Side-chain changes in a minibinder against a Phytophthora protein

The site on this target, a reverse transcriptase zinc-binding domain-containing protein from Phytophthora, poses a problem of mixed chemistry. Its helices and loops place hydrophobic side chains among arginines, histidines and acids, so a binder has to cover nonpolar surface without stranding charged groups away from water. All structures and outcomes here are computed predictions, and none has been measured.

Target sequence: MQERGCPQLRIHSTLALYISLRRCLIPVVHDVMLRLLFGDLIVGSRLYFLKALNPTVQQCVRESCVAIETLEHCFFSCPGLNDMWQSLWARWSKAFHAVLSWRLLLFPQPRDIKADWKQQHKTILLLCRVHTAIVFHATWRLRNNIHFEEAATQQPSTQGLMSSFRRHCQYMFQHSEELKLDGDAINSVLQRLGFDTPKPISLPQQGCRIWIPRP

Starting minibinder, 92 residues: SVEIMRRFIDELEELFGSGEAGELLKRYFEKLVKIRKGEIDEEDFEEMREILDKLFRLIPLKLIYKIHNHYDDAVAGKYDEAIEELKRVVRS

Computed backbone of the complex, before any changes:
């Protein structure tokens, strides 16, 4: 349990939460986030039984990194990810007083949010969880491409991540009644954080359904 | 969709046959179907972990990663391309 990087007491409520979010995330993003939270991803630290054959098998795949690839290292603490997280968190730091940490990414809570944002805490937590899941999925795909020696970069494109987040937010806004979400709060939080805001569909009374394009 | 995931599982069965690796891969990806249906629980994740531990001894690690990547692509709307790549990798 302690080797999974997740506090034991939060696993049960987190599973129910992310099951409830399955319609807010594209399927592969949702799958990877759940597998991450339950320690199912095959990161280097799980490969201890292969050390005799390959002494560096547990090592991080990223260029010039010699650390053991734990879940936390793979997705957060690797120095190769520092610029990415600094860039991504710049907007979120407007709403969160808690310092960016592995715990905050996995288990954001209302107490992490600044007092002048507390009335919108449910929407902030929703959007932050969606954003984090998108980043983790992209990080995992790139990590595997590095492992196969097929990657051109060592961290996900910030522009690509923002594009995916924008598309997810557009979907949640357009389907907010069906998803039982507060569309006005989504717009307000995105605007206050400095993200692109969703646009209404031109004929919303026709019941037209718009699917998120895949990245 | 669940239909695409089931088709992917059927392709895995055809590629790996009735051997132990094929059966374990089928059981593993059936758990991912449970995620889509909202039916997954903590015991299912423990079983997925045990299945992967067995698979590490039966097929190359690189192949396990590639199967997951092709599953990801198939579910993301690149089904035909993902299956062609999967067949190429498994049959090489």
């Amino acid at each position: 349990m302690q080797e999974r990087g997740c506090p034991q007491l939060r696993i049960h409520s987190t599973l129910a939460l992310y099951i409830s979010l399955r319609r807010c995330l594209i399927p592969v993003v949702h799958d990877v986030m759940l597998r991450l939270l339950f320690g199912d991803l095959i990161v280097g630290s799980r490969l201890y039984f292969l050390k005799a054959l390959n002494p560096t098998v547990q090592q991080c795949v990223r260029e010039s990194c010699v650390a053991i690839e734990t879940l936390e290292h793979c997705f957060f603490s690797c120095p190769g990810l520092n610029d990415m997280w600094q860039s991504l968190w710049a907007r979120w730091s407007k709403a969160f007083h808690a310092v960016l940490s592995w715990r905050l990414l996995l288990f954001p809570q209302p107490r992490d949010i600044k007092a002048d944002w507390k009335q919108q805490h449910k929407t902030i937590l929703l959007l932050c969880r969606v954003h984090t899941a998108i980043v983790f999925h992209a990080t995992w795909r790139l990590r595997n491409n590095i492992h196969f020696e097929e990657a051109a970069t060592q961290q996900p494109s910030t522009q690509g991540l923002m594009s995916s987040f924008r598309r997810h937010c557009q979907y949640m806004f357009q389907h907010s009644e069906e998803l039982k979400l507060d569309g006005d709060a989504i717009n307000s939080v995105l605007q206050r954080l400095g993200f692109d805001t969703p646009k209404p569909i031109s004929l919303p009374q026709q019941g037209c359904r718009i699917w998120i394009p895949r990245p | 969709s669940v239909e695409i995931m089931r088709r992917f599982i059927d392709e895995l069965e055809e590629l790996f046959g009735s051997g132990e690796a094929g059966e374990l891969l089928k059981r593993y990806f059936e758990k991912l179907v449970k995620i889509r249906k909202g039916e997954i629980d903590e015991e299912d994740f423990e079983e997925m972990r045990e299945i992967l531990d067995k698979l590490f001894r039966l097929i190359p690690l690189k192949l396990i990663y590639k199967i997951h990547n092709h599953y990801d692509d198939a579910v993301a709307g690149k089904y035909d391309e993902a299956i062609e790549e999967l067949k190429r990798v498994v049959r090489s």

Round 1 makes Leu32Met in binder helix 2, and the predicted effect against the start is strongly positive. Leucine only grazes target Arg35, whereas methionine lies against both Arg35 and Asp31. Its longer, unbranched chain probably reaches surface that leucine cannot. Although binder Tyr71 loses its hydrogen bond to target Asp31, this design becomes the running best and Met32 is carried forward.

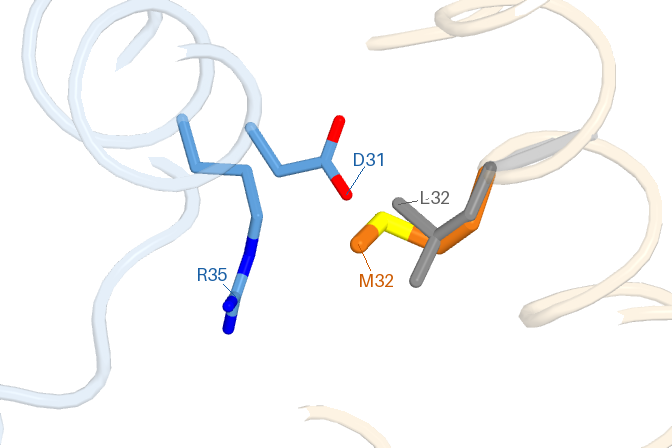
Leu32Met beside target Asp31 and Arg35, with the old side chain gray, the new one orange and target residues blue. Each close-up shows one of several predicted models, with close polar atoms joined by dashes; the text counts only contacts that most of the models share.

Round 2 tries Asp72Val in helix 4, with a strongly negative predicted effect relative to the running best. Both side chains touch target Val28, and valine also meets Arg141. The likely cost is replacing a negative charge with hydrocarbon next to that arginine. Binder Tyr28 and Met48 also lose contact with target Asp40.

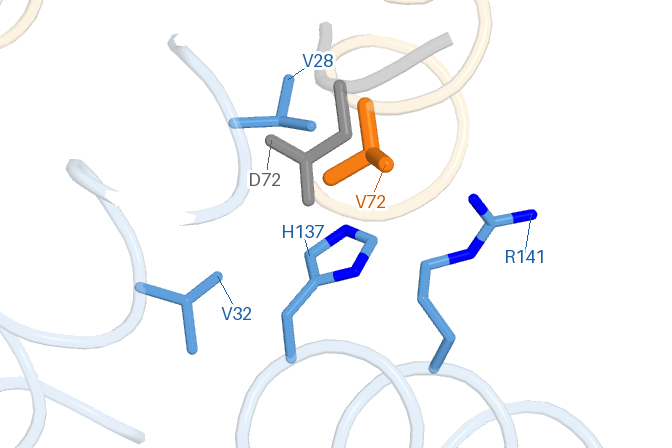
Asp72Val with target Val28, Val32, His137 and Arg141.

In round 3, Phe56Gln in helix 3 has a negative predicted effect. The phenyl ring covers a hydrophobic cluster of target Ile42, Leu47 and Phe49. Glutamine no longer reaches Leu47, and its polar amide is presumably a poor match for the rest. The contacts with target Asp40 drop away here too, and Phe56 stays.

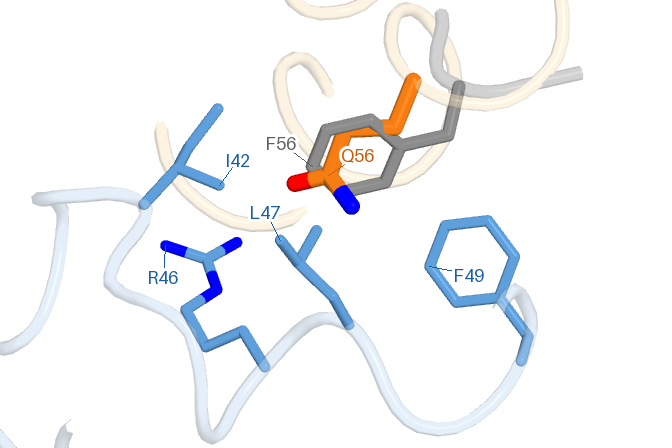
Phe56Gln with target Ile42, Arg46, Leu47 and Phe49.

Round 4 tests Tyr28Phe in helix 2, and the predicted effect is negative. Tyrosine hydrogen-bonds to target Arg35 and Asp40 and rests against the latter, while phenylalanine merely brushes Arg35. The two differ only by a hydroxyl, which suggests that this group holds the ring in its charged surroundings.

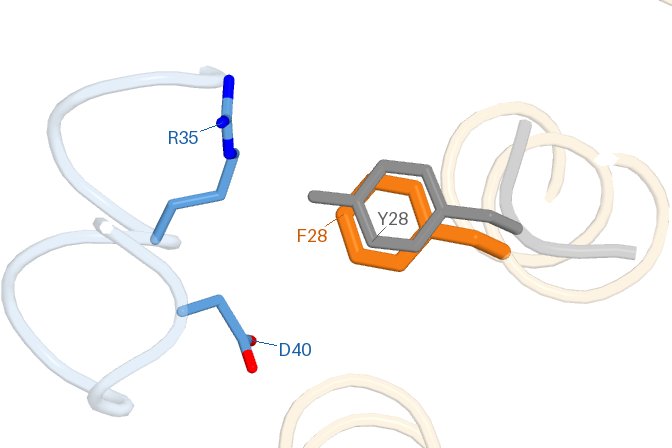
Tyr28Phe with target Arg35 and Asp40.

Round 5 reverses a charge in a binder loop with Lys78Asp, and the predicted effect is neutral. Lysine touches target Pro215, while aspartate finds no lasting partner. That contact appears to contribute little, and the running best is unchanged.

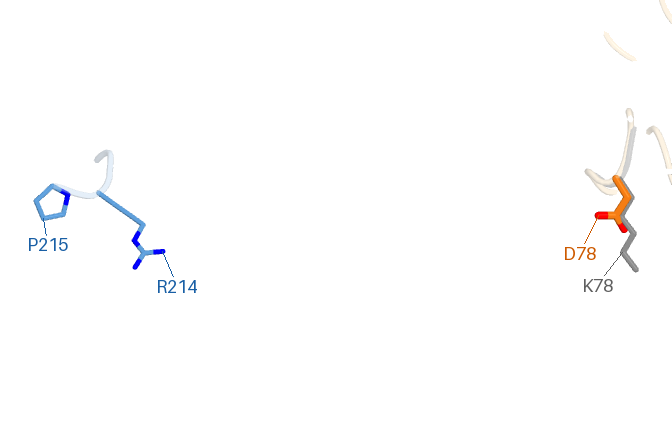
Lys78Asp with target Arg214 and Pro215.

Arg49Lys in helix 3, round 6, is also neutral in its predicted effect. Either residue sits against target Gly39 and hydrogen-bonds through its own backbone to target Arg46. Lysine adds hydrogen bonds to target Asp40 and the main chain of Phe38, but these bring no net gain, so arginine remains.

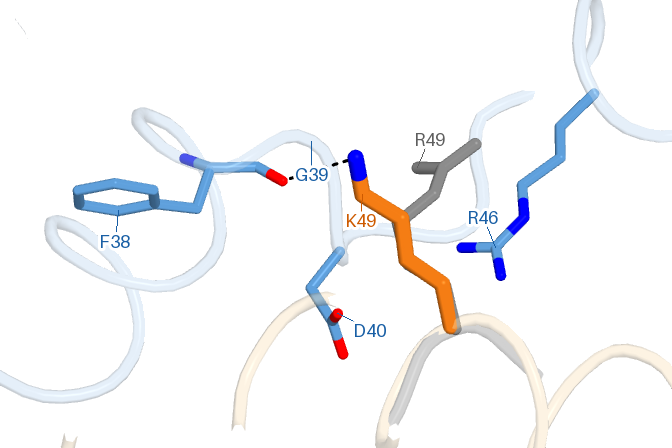
Arg49Lys with target Phe38, Gly39, Asp40 and Arg46.

For round 7, Phe45Leu in helix 3, the predicted effect is negative. Phenylalanine spans target Leu34, Arg35 and Phe38. Leucine keeps Phe38 and picks up target Leu15 but leaves the others. Hydrophobicity alone seems insufficient here, and the broad ring probably fills the space better.

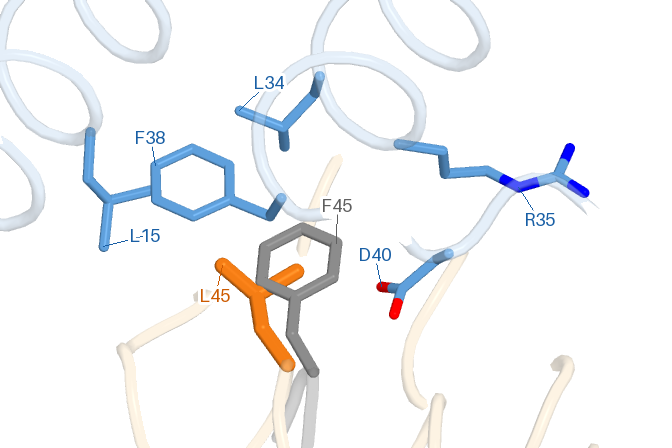
Phe45Leu with target Leu15, Leu34, Arg35 and Phe38.

Round 8 makes Asp53Glu in helix 3, with a strongly negative predicted effect. Aspartate forms a salt bridge with target Arg46, whereas glutamate, despite the same charge, holds no steady contact. The extra methylene probably carries the carboxylate out of position. A new salt bridge from binder Arg49 to target Asp40 does not compensate, and binder Tyr28 and Met48 let go of that acid.

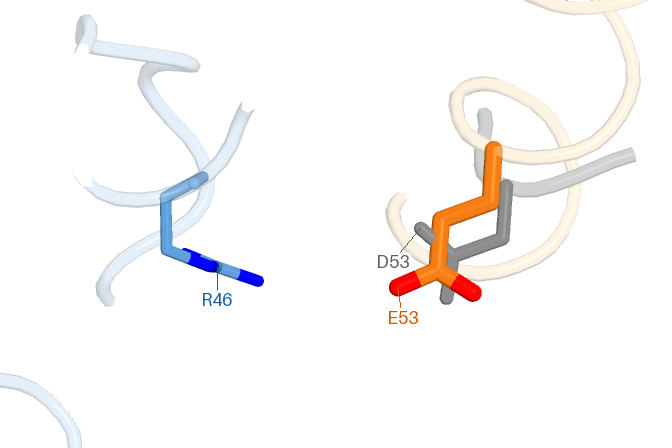
Asp53Glu with target Arg46.

Round 9 tries Arg49Asn, and the predicted effect is neutral. Asparagine keeps the backbone hydrogen bond to target Arg46, bonds through its side chain to Arg46 and the main chain of Phe38, and touches target Arg4. Binder Asp53 also pairs with Arg4. With arginine, lysine and asparagine performing alike, position 49 seems not to need a positive charge. The running best keeps Arg49.

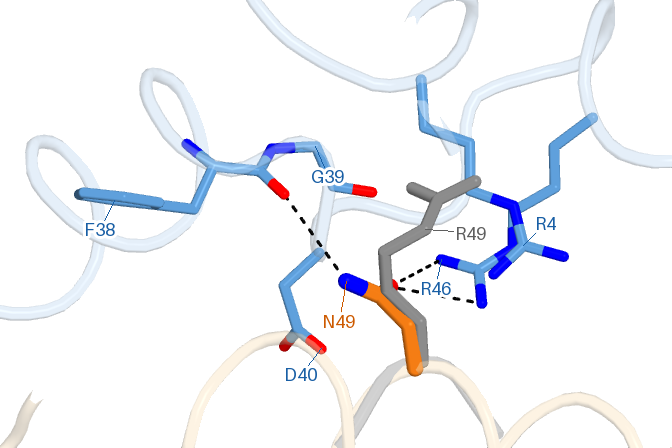
Arg49Asn with target Arg4, Phe38, Gly39 and Arg46.

In round 10, Met48Tyr in helix 3 has a strongly negative predicted effect. Methionine lies against target Asp40, but the tyrosine variant cannot be placed on the target with confidence, so there are no new contacts to interpret. A rigid, bulky ring may not fit where the flexible chain does.

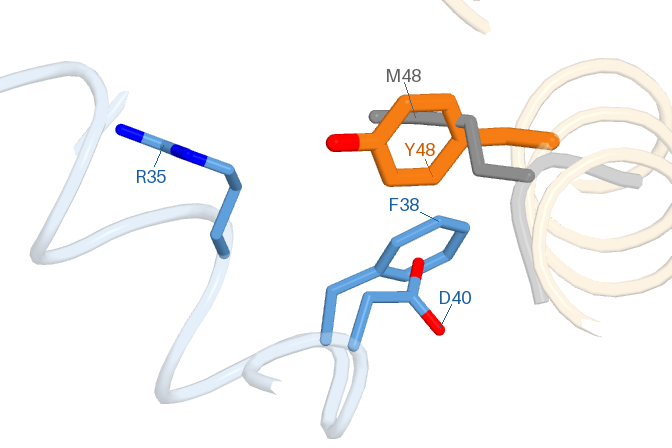
Met48Tyr with target Arg35, Phe38 and Asp40.

Round 11 places Gly38Asp in the loop between helices 2 and 3, and the predicted effect is strongly negative. Glycine hardly meets target Ile19 and Arg22, while aspartate contacts both and forms a salt bridge with Arg22, so the local contacts do not explain the result. The loop may need a backbone shape that favors glycine. Consistent with a wider disturbance, binder Ile40 leaves target Ile19 and binder Tyr28 leaves target Asp40.

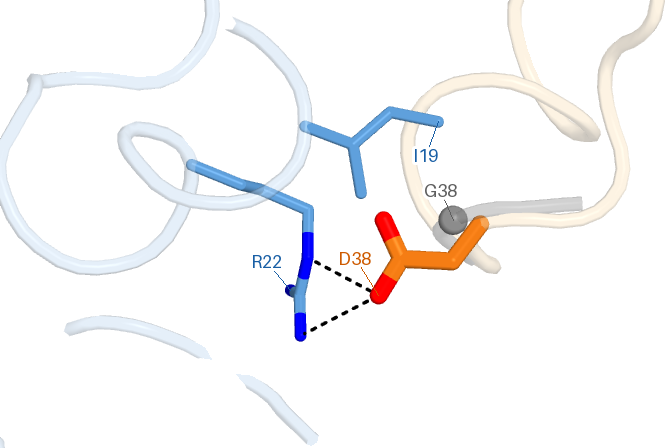
Gly38Asp with target Ile19 and Arg22.

Round 12, Tyr65Ser in helix 4, gives a large negative predicted effect. Tyrosine nestles among target Ile42, His147 and Phe148 and hydrogen-bonds to Arg143 and the backbone of Ile42. Serine retains only the Phe148 contact. It too has a hydroxyl, but apparently cannot deliver it to those partners without the ring.

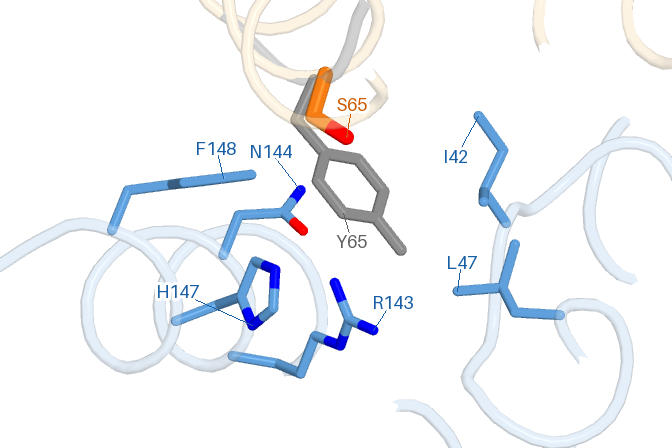
Tyr65Ser with target Ile42, Arg143, His147 and Phe148.

Round 13 makes Asp72Glu in helix 4, and the predicted effect is positive. Glutamate keeps the contact with target Val28 and adds a hydrogen bond to His137 and a salt bridge with Arg141. Binder Asn69 also settles against that arginine. The extra methylene that hurts at position 53 probably supplies useful reach here. This design, with Met32 and Glu72, becomes the running best.

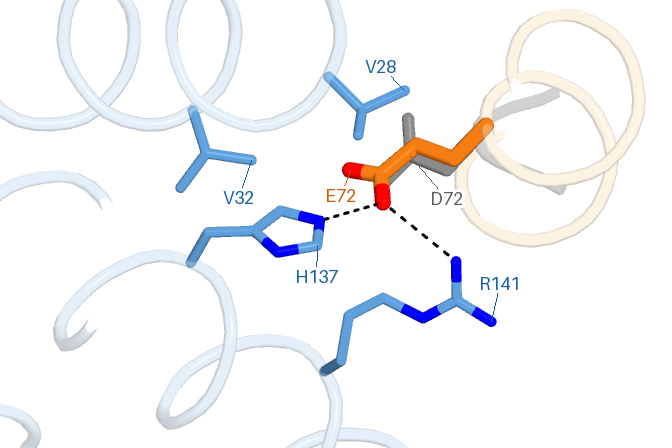
Asp72Glu with target Val28, Val32, His137 and Arg141.

In round 14, Ala76Met in helix 4 has a neutral predicted effect against the new running best. Alanine makes no persistent contact, while methionine reaches target Ile26 and Val28. The added packing may only repay the cost of ordering a flexible chain, and the mutation is not kept.

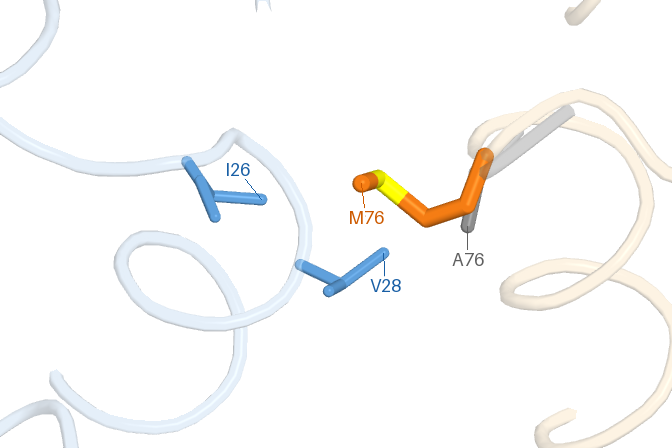
Ala76Met with target Ile26 and Val28.

Round 15 tests Lys66Arg in helix 4, and the predicted effect is negligible. Both residues lean on target Phe148 and form a salt bridge with Glu150. Either long, positive side chain seems to serve, and lysine stays.

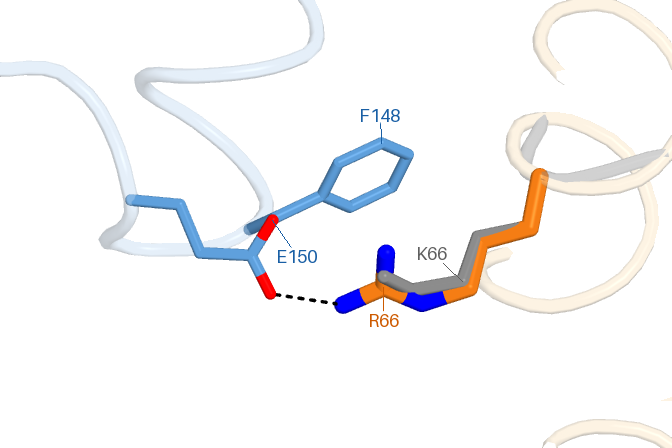
Lys66Arg with target Phe148 and Glu150.

For round 16, Leu61Tyr in helix 4, the predicted effect is neutral. Leucine touches target Leu47, and tyrosine extends that contact to Leu50 and His147. Meanwhile binder Lys66 loses its salt bridge with target Glu150, and binder Asn69 leaves target Arg141. Gains and losses may cancel, and leucine is retained.

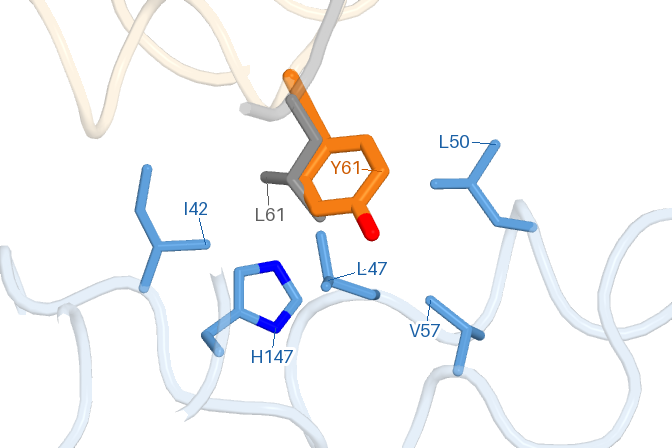
Leu61Tyr with target Ile42, Leu47, Leu50 and His147.

The best design overall is that of round 13, which carries Leu32Met and Asp72Glu. Their combined predicted effect against the start is strongly positive, and the interface is modelled with confidence.

Final sequence: SVEIMRRFIDELEELFGSGEAGELLKRYFEKMVKIRKGEIDEEDFEEMREILDKLFRLIPLKLIYKIHNHYEDAVAGKYDEAIEELKRVVRS

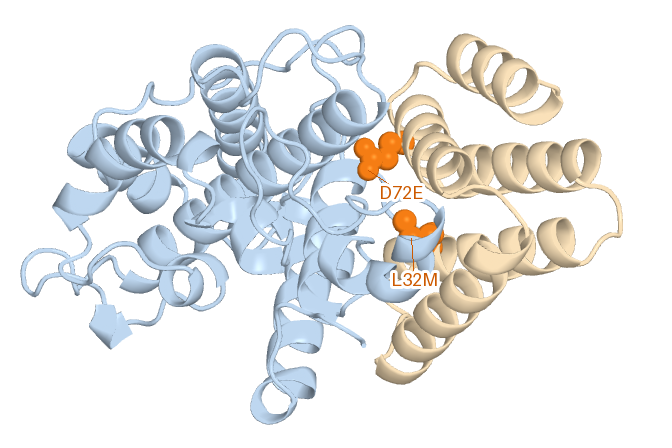
The whole final complex, with the target pale blue, the binder pale orange, and binder Met32 and Glu72 as orange spheres.

The predictions favor a binder that covers the target's hydrophobic patches with aromatic rings: Phe45 on target Leu34 and Phe38, Phe56 on target Ile42, Leu47 and Phe49, and Tyr65 among target Ile42, His147 and Phe148. At binder positions 28 and 65, tyrosine also supplies hydrogen bonds. Flexible methionine is preferred over leucine at 32 and over tyrosine at 48. Acids facing the target's arginines need a matching length, with the shorter Asp53 for target Arg46 and the longer Glu72 for target Arg141 and His137.

Binder positions 49, 61, 66, 76 and 78 tolerate the substitutions tried, without predicted benefit. The predictions disfavor removing the key rings or the Tyr28 hydroxyl, lengthening Asp53, putting valine at 72 or tyrosine at 48, and replacing loop Gly38 with aspartate. Extra contacts alone are a poor guide to predicted binding, since a mutation that adds them in one place can loosen the interface in another.